Engineer: The target is the type II secretion system pilot lipoprotein GspS-beta from Vibrio owensii.

Target sequence: MARIQVISLLLLGATIQGCTAQSHYHQAITNQLAQNRSSLLIHDTQSLTGLNIIDSEVKDDTIQLTVQMPTLTESQAKTLPTSIAQAYCTQSDTLRLLNSGVRYHLSVLNQQLVPLTSFYVDSSQCP

Starting minibinder sequence: DELSIIKAVLLLFLSEASGQASKKVVKKFKKLEKKYKKNNSDDVSADEVRDAVKEFFGDNISEDLFDYIFERAADLYVLLKALLEVVKESQQ

Computed backbone of the complex, before any changes:
């Protein structure tokens, strides 16, 4: 009785730790994928007409992407989240990243750096 | 492959958005795009696409900006494509 109960507690403890370790491993892989993509996006983004990536940071599984679209109007910003989500889902490289568990949080600014819209993009928005 | 074709299309869109591409240059790029789509990219490498794009934009785009765009093309393509679609729709 006592030896069997002690063995059962050790097995339960090992099982619980194993599940926690697997969860941490999956989160670490997803975070590393986001970090890798974010570092590619952040540097020397200036000089593109109509689009400028101002900042890219990672929080957990999310790339926090700040983008300037100098010519974007408030009316155009209303439909931009849908258009961006569909484009991310259609392009195979970005779709693979979303399917790995990475998501984006986009903040879109105008020429005066005034926020026009912000939204998330993740795999749940892909057909 | 698909990414190499998207990079060429992205640089064509950037040229159109900047107003630097002439109608002749745009027509030439559309012919190259059709050739690559027809061949299903089997005969075209990323380096060949890169060289063709540099031929058109070498003097009008810095080497550092070109290499940056080419390395990061997927997200830039997606963002620029969505922007152009929103602009096009708002003009109707």
């Amino acid at each position: 009785m006592a030896r069997i109960q002690v063995i059962s507690l050790l097995l339960l403890g090992a099982t619980i730790q194993g599940c926690t370790a697997q969860s941490h491993y999956h989160q670490a892989i997803t975070n590393q994928l986001a970090q890798n993509r974010s570092s590619l996006l952040i540097h020397d983004t200036q000089s593109l007409t109509g689009l400028n990536i101002i900042d890219s940071e990672v929080k957990d599984d999310t790339i926090q992407l700040t983008v300037q679209m100098p010519t974007l109007t408030e009316s155009q910003a209303k439909t931009l989240p849908t258009s961006i989500a569909q484009a991310y889902c259609t392009q195979s490289d970005t779709l693979r990243l979303l399917n790995s568990g990475v998501r984006y949080h986009l903040s879109v600014l105008n020429q005066q750096l005034v926020p026009l819209t912000s939204f998330y993009v993740d795999s749940s928005q892909c057909p | 492959d698909e990414l190499s074709i998207i990079k060429a299309v992205l640089l064509l869109f950037l040229s159109e958005a900047s107003g630097q591409a002439s109608k002749k240059v745009v027509k030439k790029f559309k012919k190259l795009e059709k050739k690559y789509k027809k061949n299903n990219s089997d005969d075209v490498s990323a380096d060949e696409v890169r060289d063709a794009v540099k031929e058109f934009f070498g003097d009008n785009i810095s080497e550092d900006l070109f290499d940056y765009i080419f390395e990061r093309a997927a997200d830039l393509y997606v963002l620029l494509k969505a922007l152009l679609e929103v602009v096009k729709e708002s003009q109707q």

Analyst: All structures here are computed, and their effects on binding are predicted rather than measured.

Engineer: What does Arg72Pro, in the binder's fourth helix, do?

Analyst: It causes a large predicted loss. Arg72 rests against target Leu40 and hydrogen bonds to its backbone, whereas the variant has no reliable placement on the target. Proline cannot donate that bond and tends to disrupt helices, so both effects may contribute. The starting design remains the parent sequence.

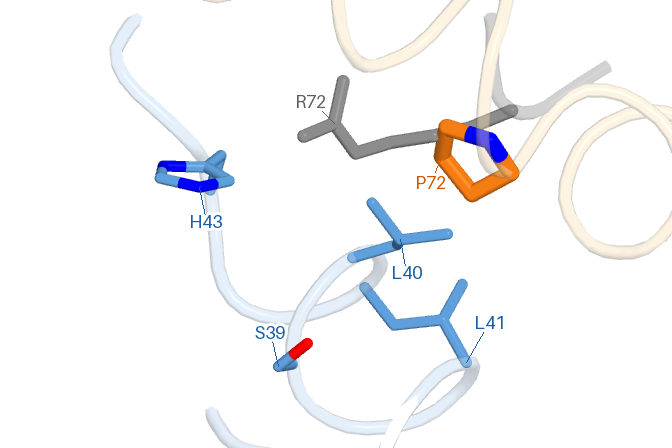
Arg72Pro near target Ser39, Leu40, Leu41 and His43, with the old side chain gray, the new one orange and target residues blue. Each close-up shows one of several predicted models, with close polar atoms joined by dashes; the description keeps to bonds found in a majority of the models.

Engineer: And Leu79Ile, further along that helix?

Analyst: Predicted affinity is essentially unchanged. Leucine packs against target Leu51 and Ile84, while isoleucine keeps Leu51 and meets target Val67, Tyr88 and Leu106. This hydrophobic patch apparently accepts either shape of nonpolar side chain. With no advantage to the substitution, Leu79 stays.

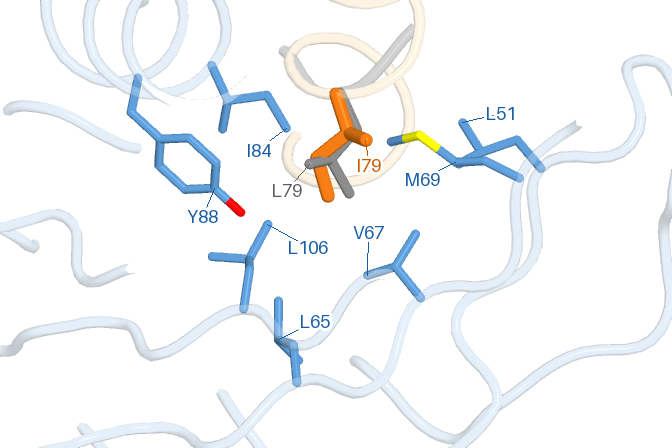
Leu79Ile among target Leu51, Val67, Ile84, Tyr88 and Leu106.

Engineer: How does Ala74Tyr, also in the fourth helix, fare?

Analyst: The variant is predicted to bind much more weakly. Ala74 sits against target Asp93, and with tyrosine no convincing complex emerges. An aromatic ring probably needs more room than this site offers, so alanine is retained.

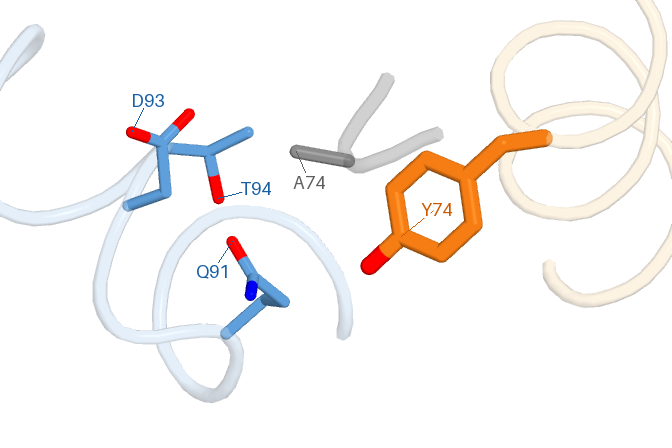
Ala74Tyr overlaid on the parent's pose, beside target Gln91, Asp93 and Thr94.

Engineer: What about shortening an acidic side chain on that helix with Glu85Asp?

Analyst: Predicted binding stays about the same. Glu85 has no consistent partner on the target, and aspartate only grazes target Ser83. Neither acid appears to contribute much, and the parent sequence keeps glutamate.

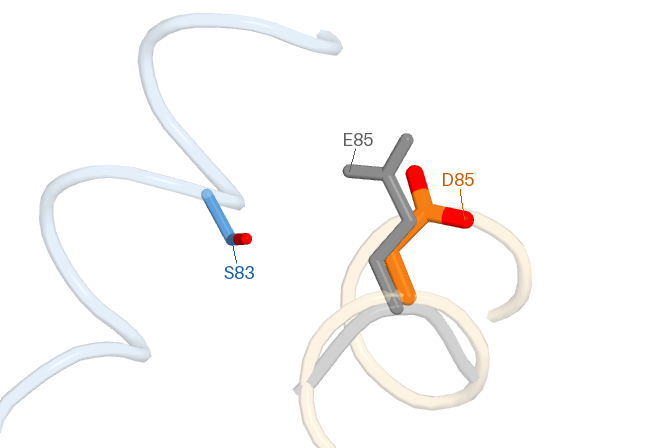
Glu85Asp beside target Ser83.

Engineer: What happens with Leu76Pro, within the same helix?

Analyst: Predicted affinity decreases sharply. Leu76 lies against Ile53 on a target strand, but the proline variant lacks a dependable bound arrangement. Proline removes hydrophobic reach and a backbone hydrogen bond donor that a helix needs, either of which could explain the result. Leucine stays.

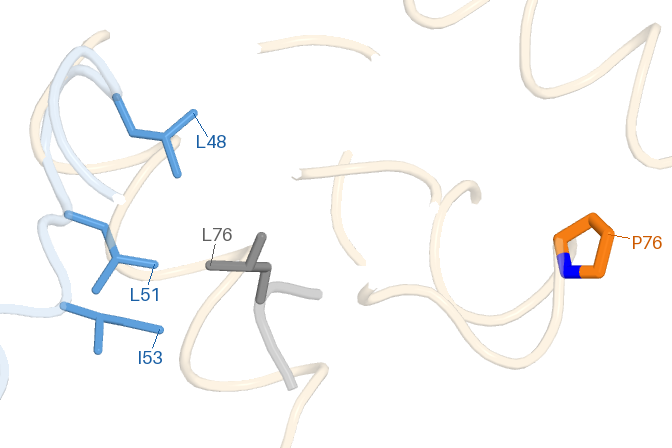
Leu76Pro overlaid on the parent's pose, near target Leu48, Leu51 and Ile53.

Engineer: What does Ala46Lys do in the binder's third helix?

Analyst: This variant is predicted to bind more tightly. Neither alanine nor lysine contacts the target steadily here, although binder Leu76 gains packing against target Thr45. The effect may be indirect or electrostatic at a distance, but the contacts do not establish a cause. Lys46 joins the parent sequence.

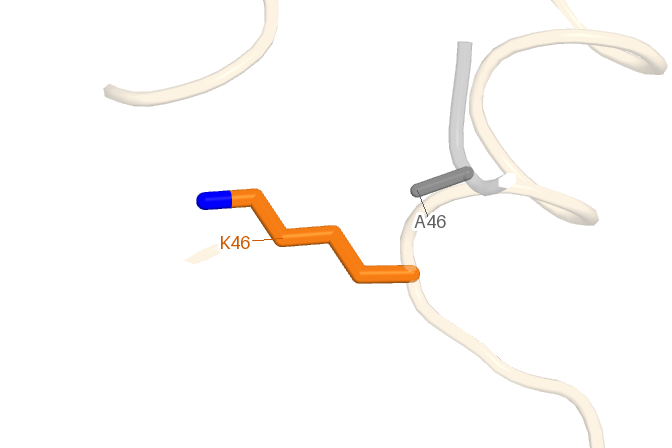
Ala46Lys with the earlier binder overlaid on the variant's pose and no target residue close enough to draw.

Engineer: Back on the fourth helix, what about Val86Ala?

Analyst: That gives a predicted loss. Valine packs against Gln76 and Leu80 on a target helix, while alanine only brushes those residues and their neighbors Thr79 and Ser83. Binder Leu83 picks up target Pro70, but that apparently cannot replace the packing of valine's branched side chain. Val86 is kept.

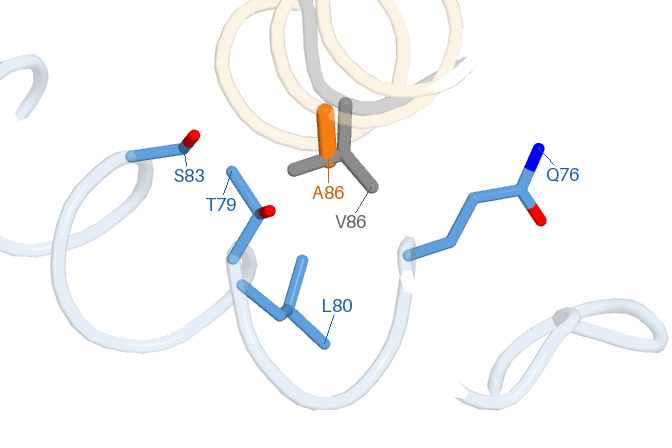
Val86Ala facing target Gln76, Thr79, Leu80 and Ser83.

Engineer: How does Asp75Glu, on the same helix, compare?

Analyst: It is predicted to bind far more weakly. Asp75 forms a salt bridge with target Arg37, hydrogen bonds to target Tyr88 and Tyr104, and packs against both tyrosines and target Leu41. With glutamate, the binder cannot be placed with confidence. The charge is identical, so the extra methylene probably pushes the carboxylate out of line with its partners. Aspartate remains.

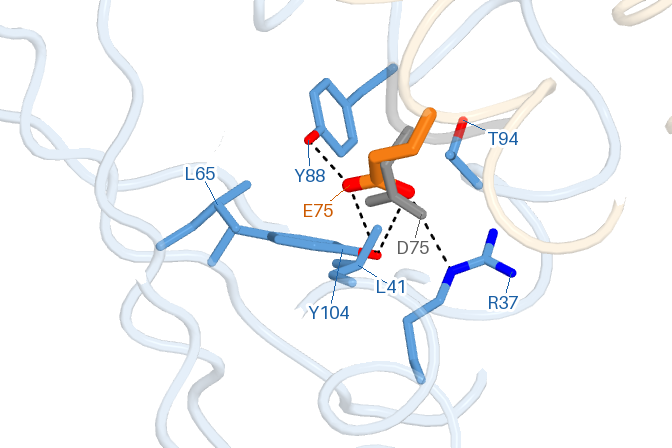
Asp75Glu among target Arg37, Leu41, Tyr88 and Tyr104.

Engineer: And Ala82Gly, two helical turns further on?

Analyst: There is no clear change in predicted affinity. Alanine nestles against target Ser83 and Ile84, whereas glycine lightly touches those and target Leu80 and Ala87. Binder Val78, Lys81 and Val86 gain packing on target Thr94, Ala87 and Thr79, respectively, while binder Asp75 loses its packing on target Tyr88. These shifts may roughly cancel. Ala82 stays.

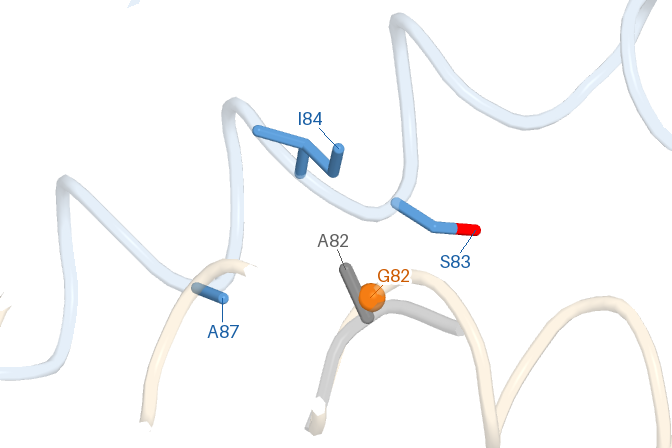
Ala82Gly beside target Ser83, Ile84 and Ala87.

Engineer: What comes of combining Phe56Val in the third helix with Tyr77Phe and Glu85Lys in the fourth?

Analyst: Predicted affinity increases, and all three enter the parent sequence. Binder position 56 has no steady target contact before or after. Phe77 packs against target Gln91 as tyrosine does, suggesting the hydroxyl is dispensable. Lys85 donates a hydrogen bond to target Gln86, where glutamate has no regular partner.

Elsewhere, binder Lys46 forms a salt bridge with target Asp93, and binder Leu3 meets target Thr49. Binder Glu71 gains a backbone hydrogen bond to target Arg37 and no longer sits near the like charge of Asp93. Binder Tyr68 and Leu76 lose packing on target Leu40 and Thr45, respectively. Better charge pairing may help, but no single substitution can take the credit.

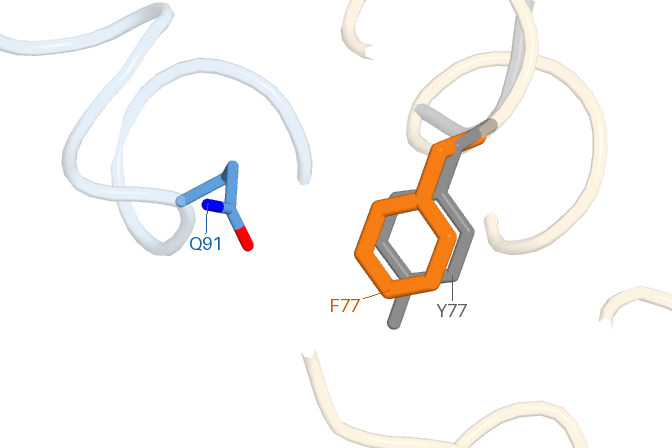
Tyr77Phe beside target Gln91.

Engineer: What is the effect of Ala82His in the fourth helix?

Analyst: The predicted loss is large. Ala82 now makes a backbone hydrogen bond to target Ser83 and packs against Ser83 and neighboring Ile84, while histidine yields no trustworthy bound structure. Since glycine is tolerated, the two helices probably approach too closely here for a ring. Alanine is retained.

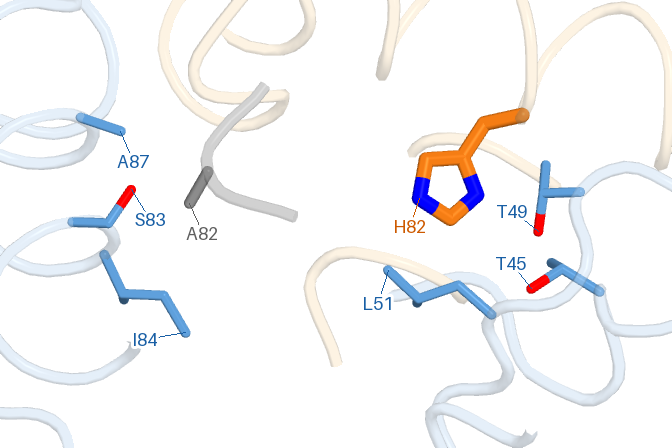
Ala82His overlaid on the parent's pose, with target residues including Ser83, Ile84 and Ala87.

Engineer: How about Arg72Leu, earlier in that helix?

Analyst: Predicted affinity decreases. Arginine packs against target Leu40, but leucine only skims target Leu40 and Thr45. Binder Asp43 gains hydrogen bonds and packing with target Ser92, while binder Leu3, Leu11 and Leu12 lose target Thr49, Leu48 and Ile42, respectively. Leucine suits helices, so arginine's reach or charge seems to matter beyond the backbone problem proline poses. Arg72 stays.

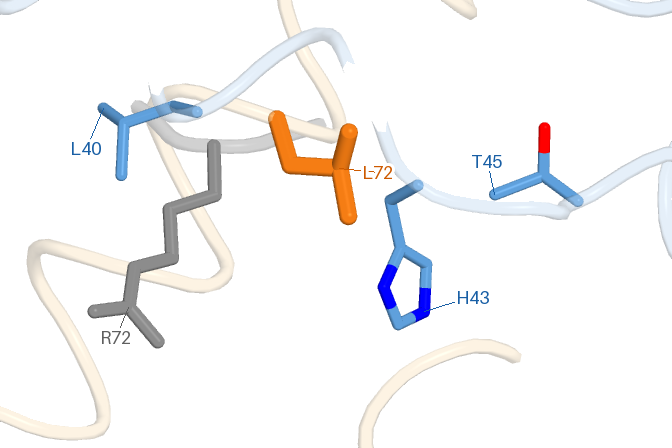
Arg72Leu near target Leu40, His43 and Thr45.

Engineer: What about Leu11Phe and Glu16Gln in the first helix, together with Lys46Leu in the third?

Analyst: The combination is predicted to bind more weakly. Binder residue 11 shifts from target Leu48 to Gln46, and binder residue 16 trades a faint touch on target Ile42 for one on Leu40. Binder Leu46 packs against target Gln91 but cannot keep lysine's salt bridge to target Asp93. Binder Ala74 replaces Phe70 against Asp93, and binder Leu3 and Leu12 lose their packing. The missing charge pair is a plausible cause, though it is not isolated. None of the three is carried forward.

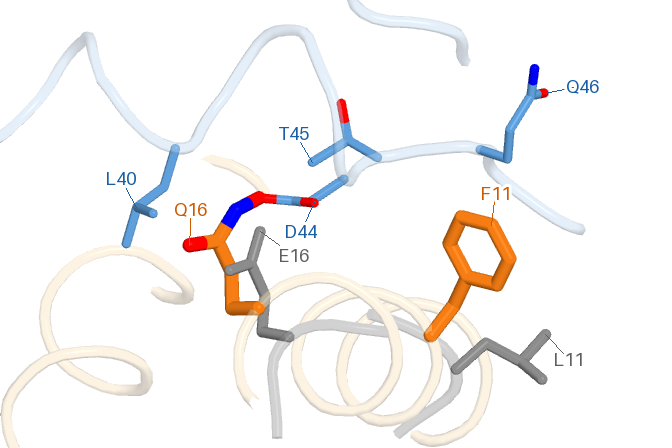
Leu11Phe and Glu16Gln near target Leu40, Asp44, Thr45 and Gln46, with the earlier binder overlaid on the variant's pose.

Engineer: What does Ala74Gln do in the fourth helix?

Analyst: It brings a predicted loss. In this parent sequence, alanine only lightly contacts target Arg37, Asp93 and Thr94. Glutamine hydrogen bonds to target Gln91 and packs against Asp93, but binder Lys46 loses its salt bridge, and binder Leu3 and Leu12 lose packing. Given the larger loss with tyrosine, bulk here probably disturbs neighboring interactions, costing more than a new hydrogen bond returns. Ala74 remains.

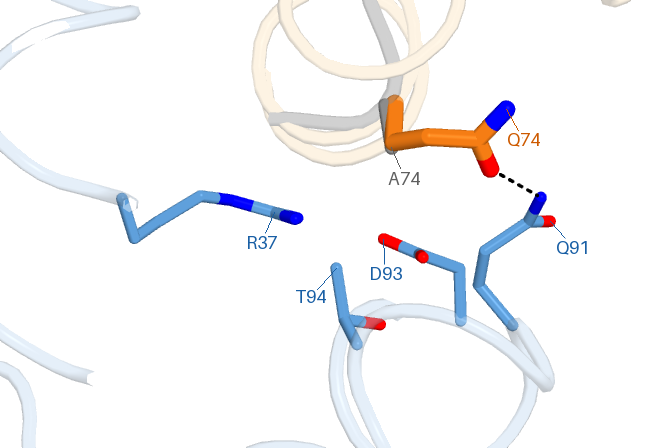
Ala74Gln among target Arg37, Gln91, Asp93 and Thr94.

Engineer: And Arg72Leu, Lys85Leu and Val86Tyr together, all on that helix?

Analyst: Predicted affinity decreases steeply. In the parent sequence, Arg72 meets target Leu40, Lys85 hydrogen bonds to target Gln86, and Val86 packs against target Gln76 and Leu80. The variant has no credible docked arrangement. Arg72Leu alone costs less, so the other substitutions probably add to the damage, perhaps through crowding by tyrosine, but their shares cannot be separated. All three are set aside.

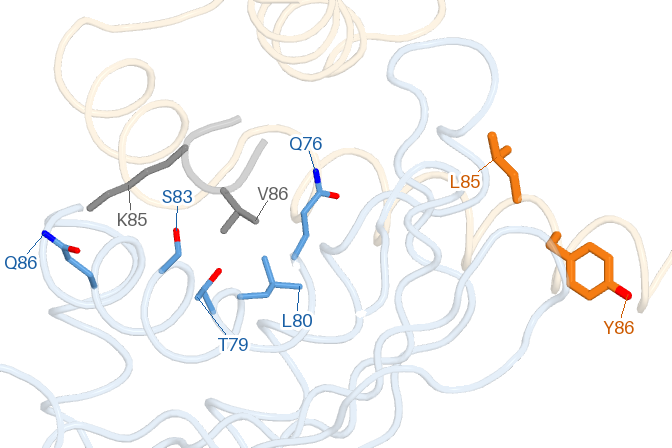
Val86Tyr and Lys85Leu overlaid on the parent's pose, near target Gln76, Thr79, Leu80, Ser83 and Gln86.

Engineer: How does Phe77Leu, again in the fourth helix, fare?

Analyst: It is predicted to bind more weakly. Phenylalanine lies against target Gln91, while leucine finds no lasting contact. Binder Lys46 also loses its salt bridge, binder Glu71 its backbone hydrogen bond, and binder Leu12 its packing. Both tyrosine and phenylalanine reach Gln91, suggesting that a broad aromatic ring suits this spot. Phe77 is kept.

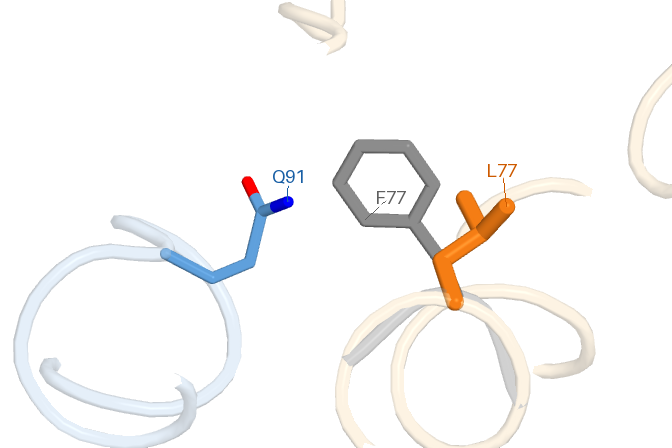
Phe77Leu beside target Gln91.

Engineer: What happens with Phe29Ile in the binder's second helix?

Analyst: It produces a predicted gain, and Ile29 enters the parent sequence. Neither side chain contacts the target consistently, and binder Glu71 loses a salt bridge to target Arg37, so the contacts do not explain the improvement.

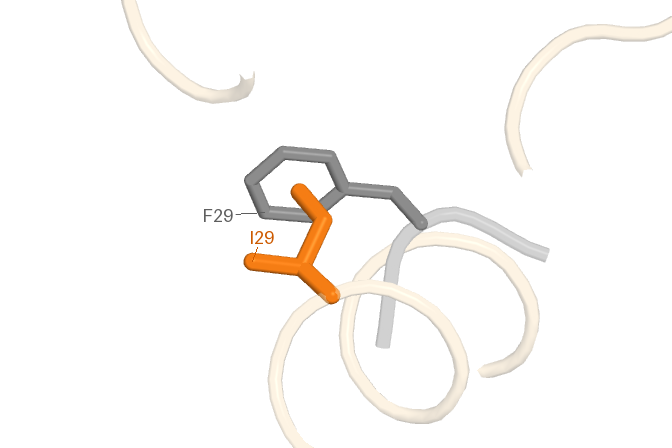
Phe29Ile, with no target residue close enough to draw.

Engineer: Which design is best overall?

Analyst: It carries Phe29Ile, Ala46Lys, Phe56Val, Tyr77Phe and Glu85Lys. It is predicted to bind much more tightly than the starting design, and its interface is modelled with confidence.

Final sequence: DELSIIKAVLLLFLSEASGQASKKVVKKIKKLEKKYKKNNSDDVSKDEVRDAVKEVFGDNISEDLFDYIFERAADLFVLLKALLKVVKESQQ

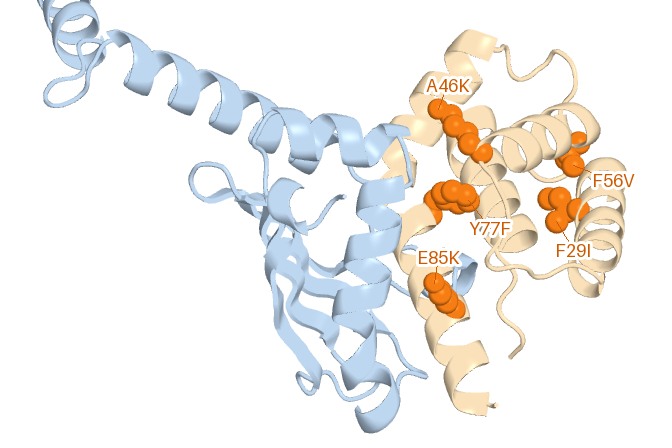
The whole final complex, with the target pale blue, the binder pale orange and side chains that differ from the start as orange spheres.

Engineer: What does this target want from a binder?

Analyst: The predictions favor an interface carried by the binder's fourth helix, with Asp75 joining target Arg37, Tyr88 and Tyr104. Beside it, nonpolar binder residues Leu76, Val78, Leu79, Leu80 and Leu83 cover a target patch including Leu51, Ile53, Val67, Met69, Ile84 and Ala87. Binder position 79 also accepts isoleucine.

Around that core, the predictions favor arginine at binder position 72 against target Leu40, an aromatic ring at 77 against target Gln91, and valine over alanine at 86 against target Gln76 and Leu80. Lysine is favored at binder position 46, where it pairs with target Asp93 in the final design. Binder positions 74 and 82 do best when small. The changes to avoid, on these predictions, are added bulk at those two sites, proline within the binding helix, and lengthening Asp75, even to glutamate.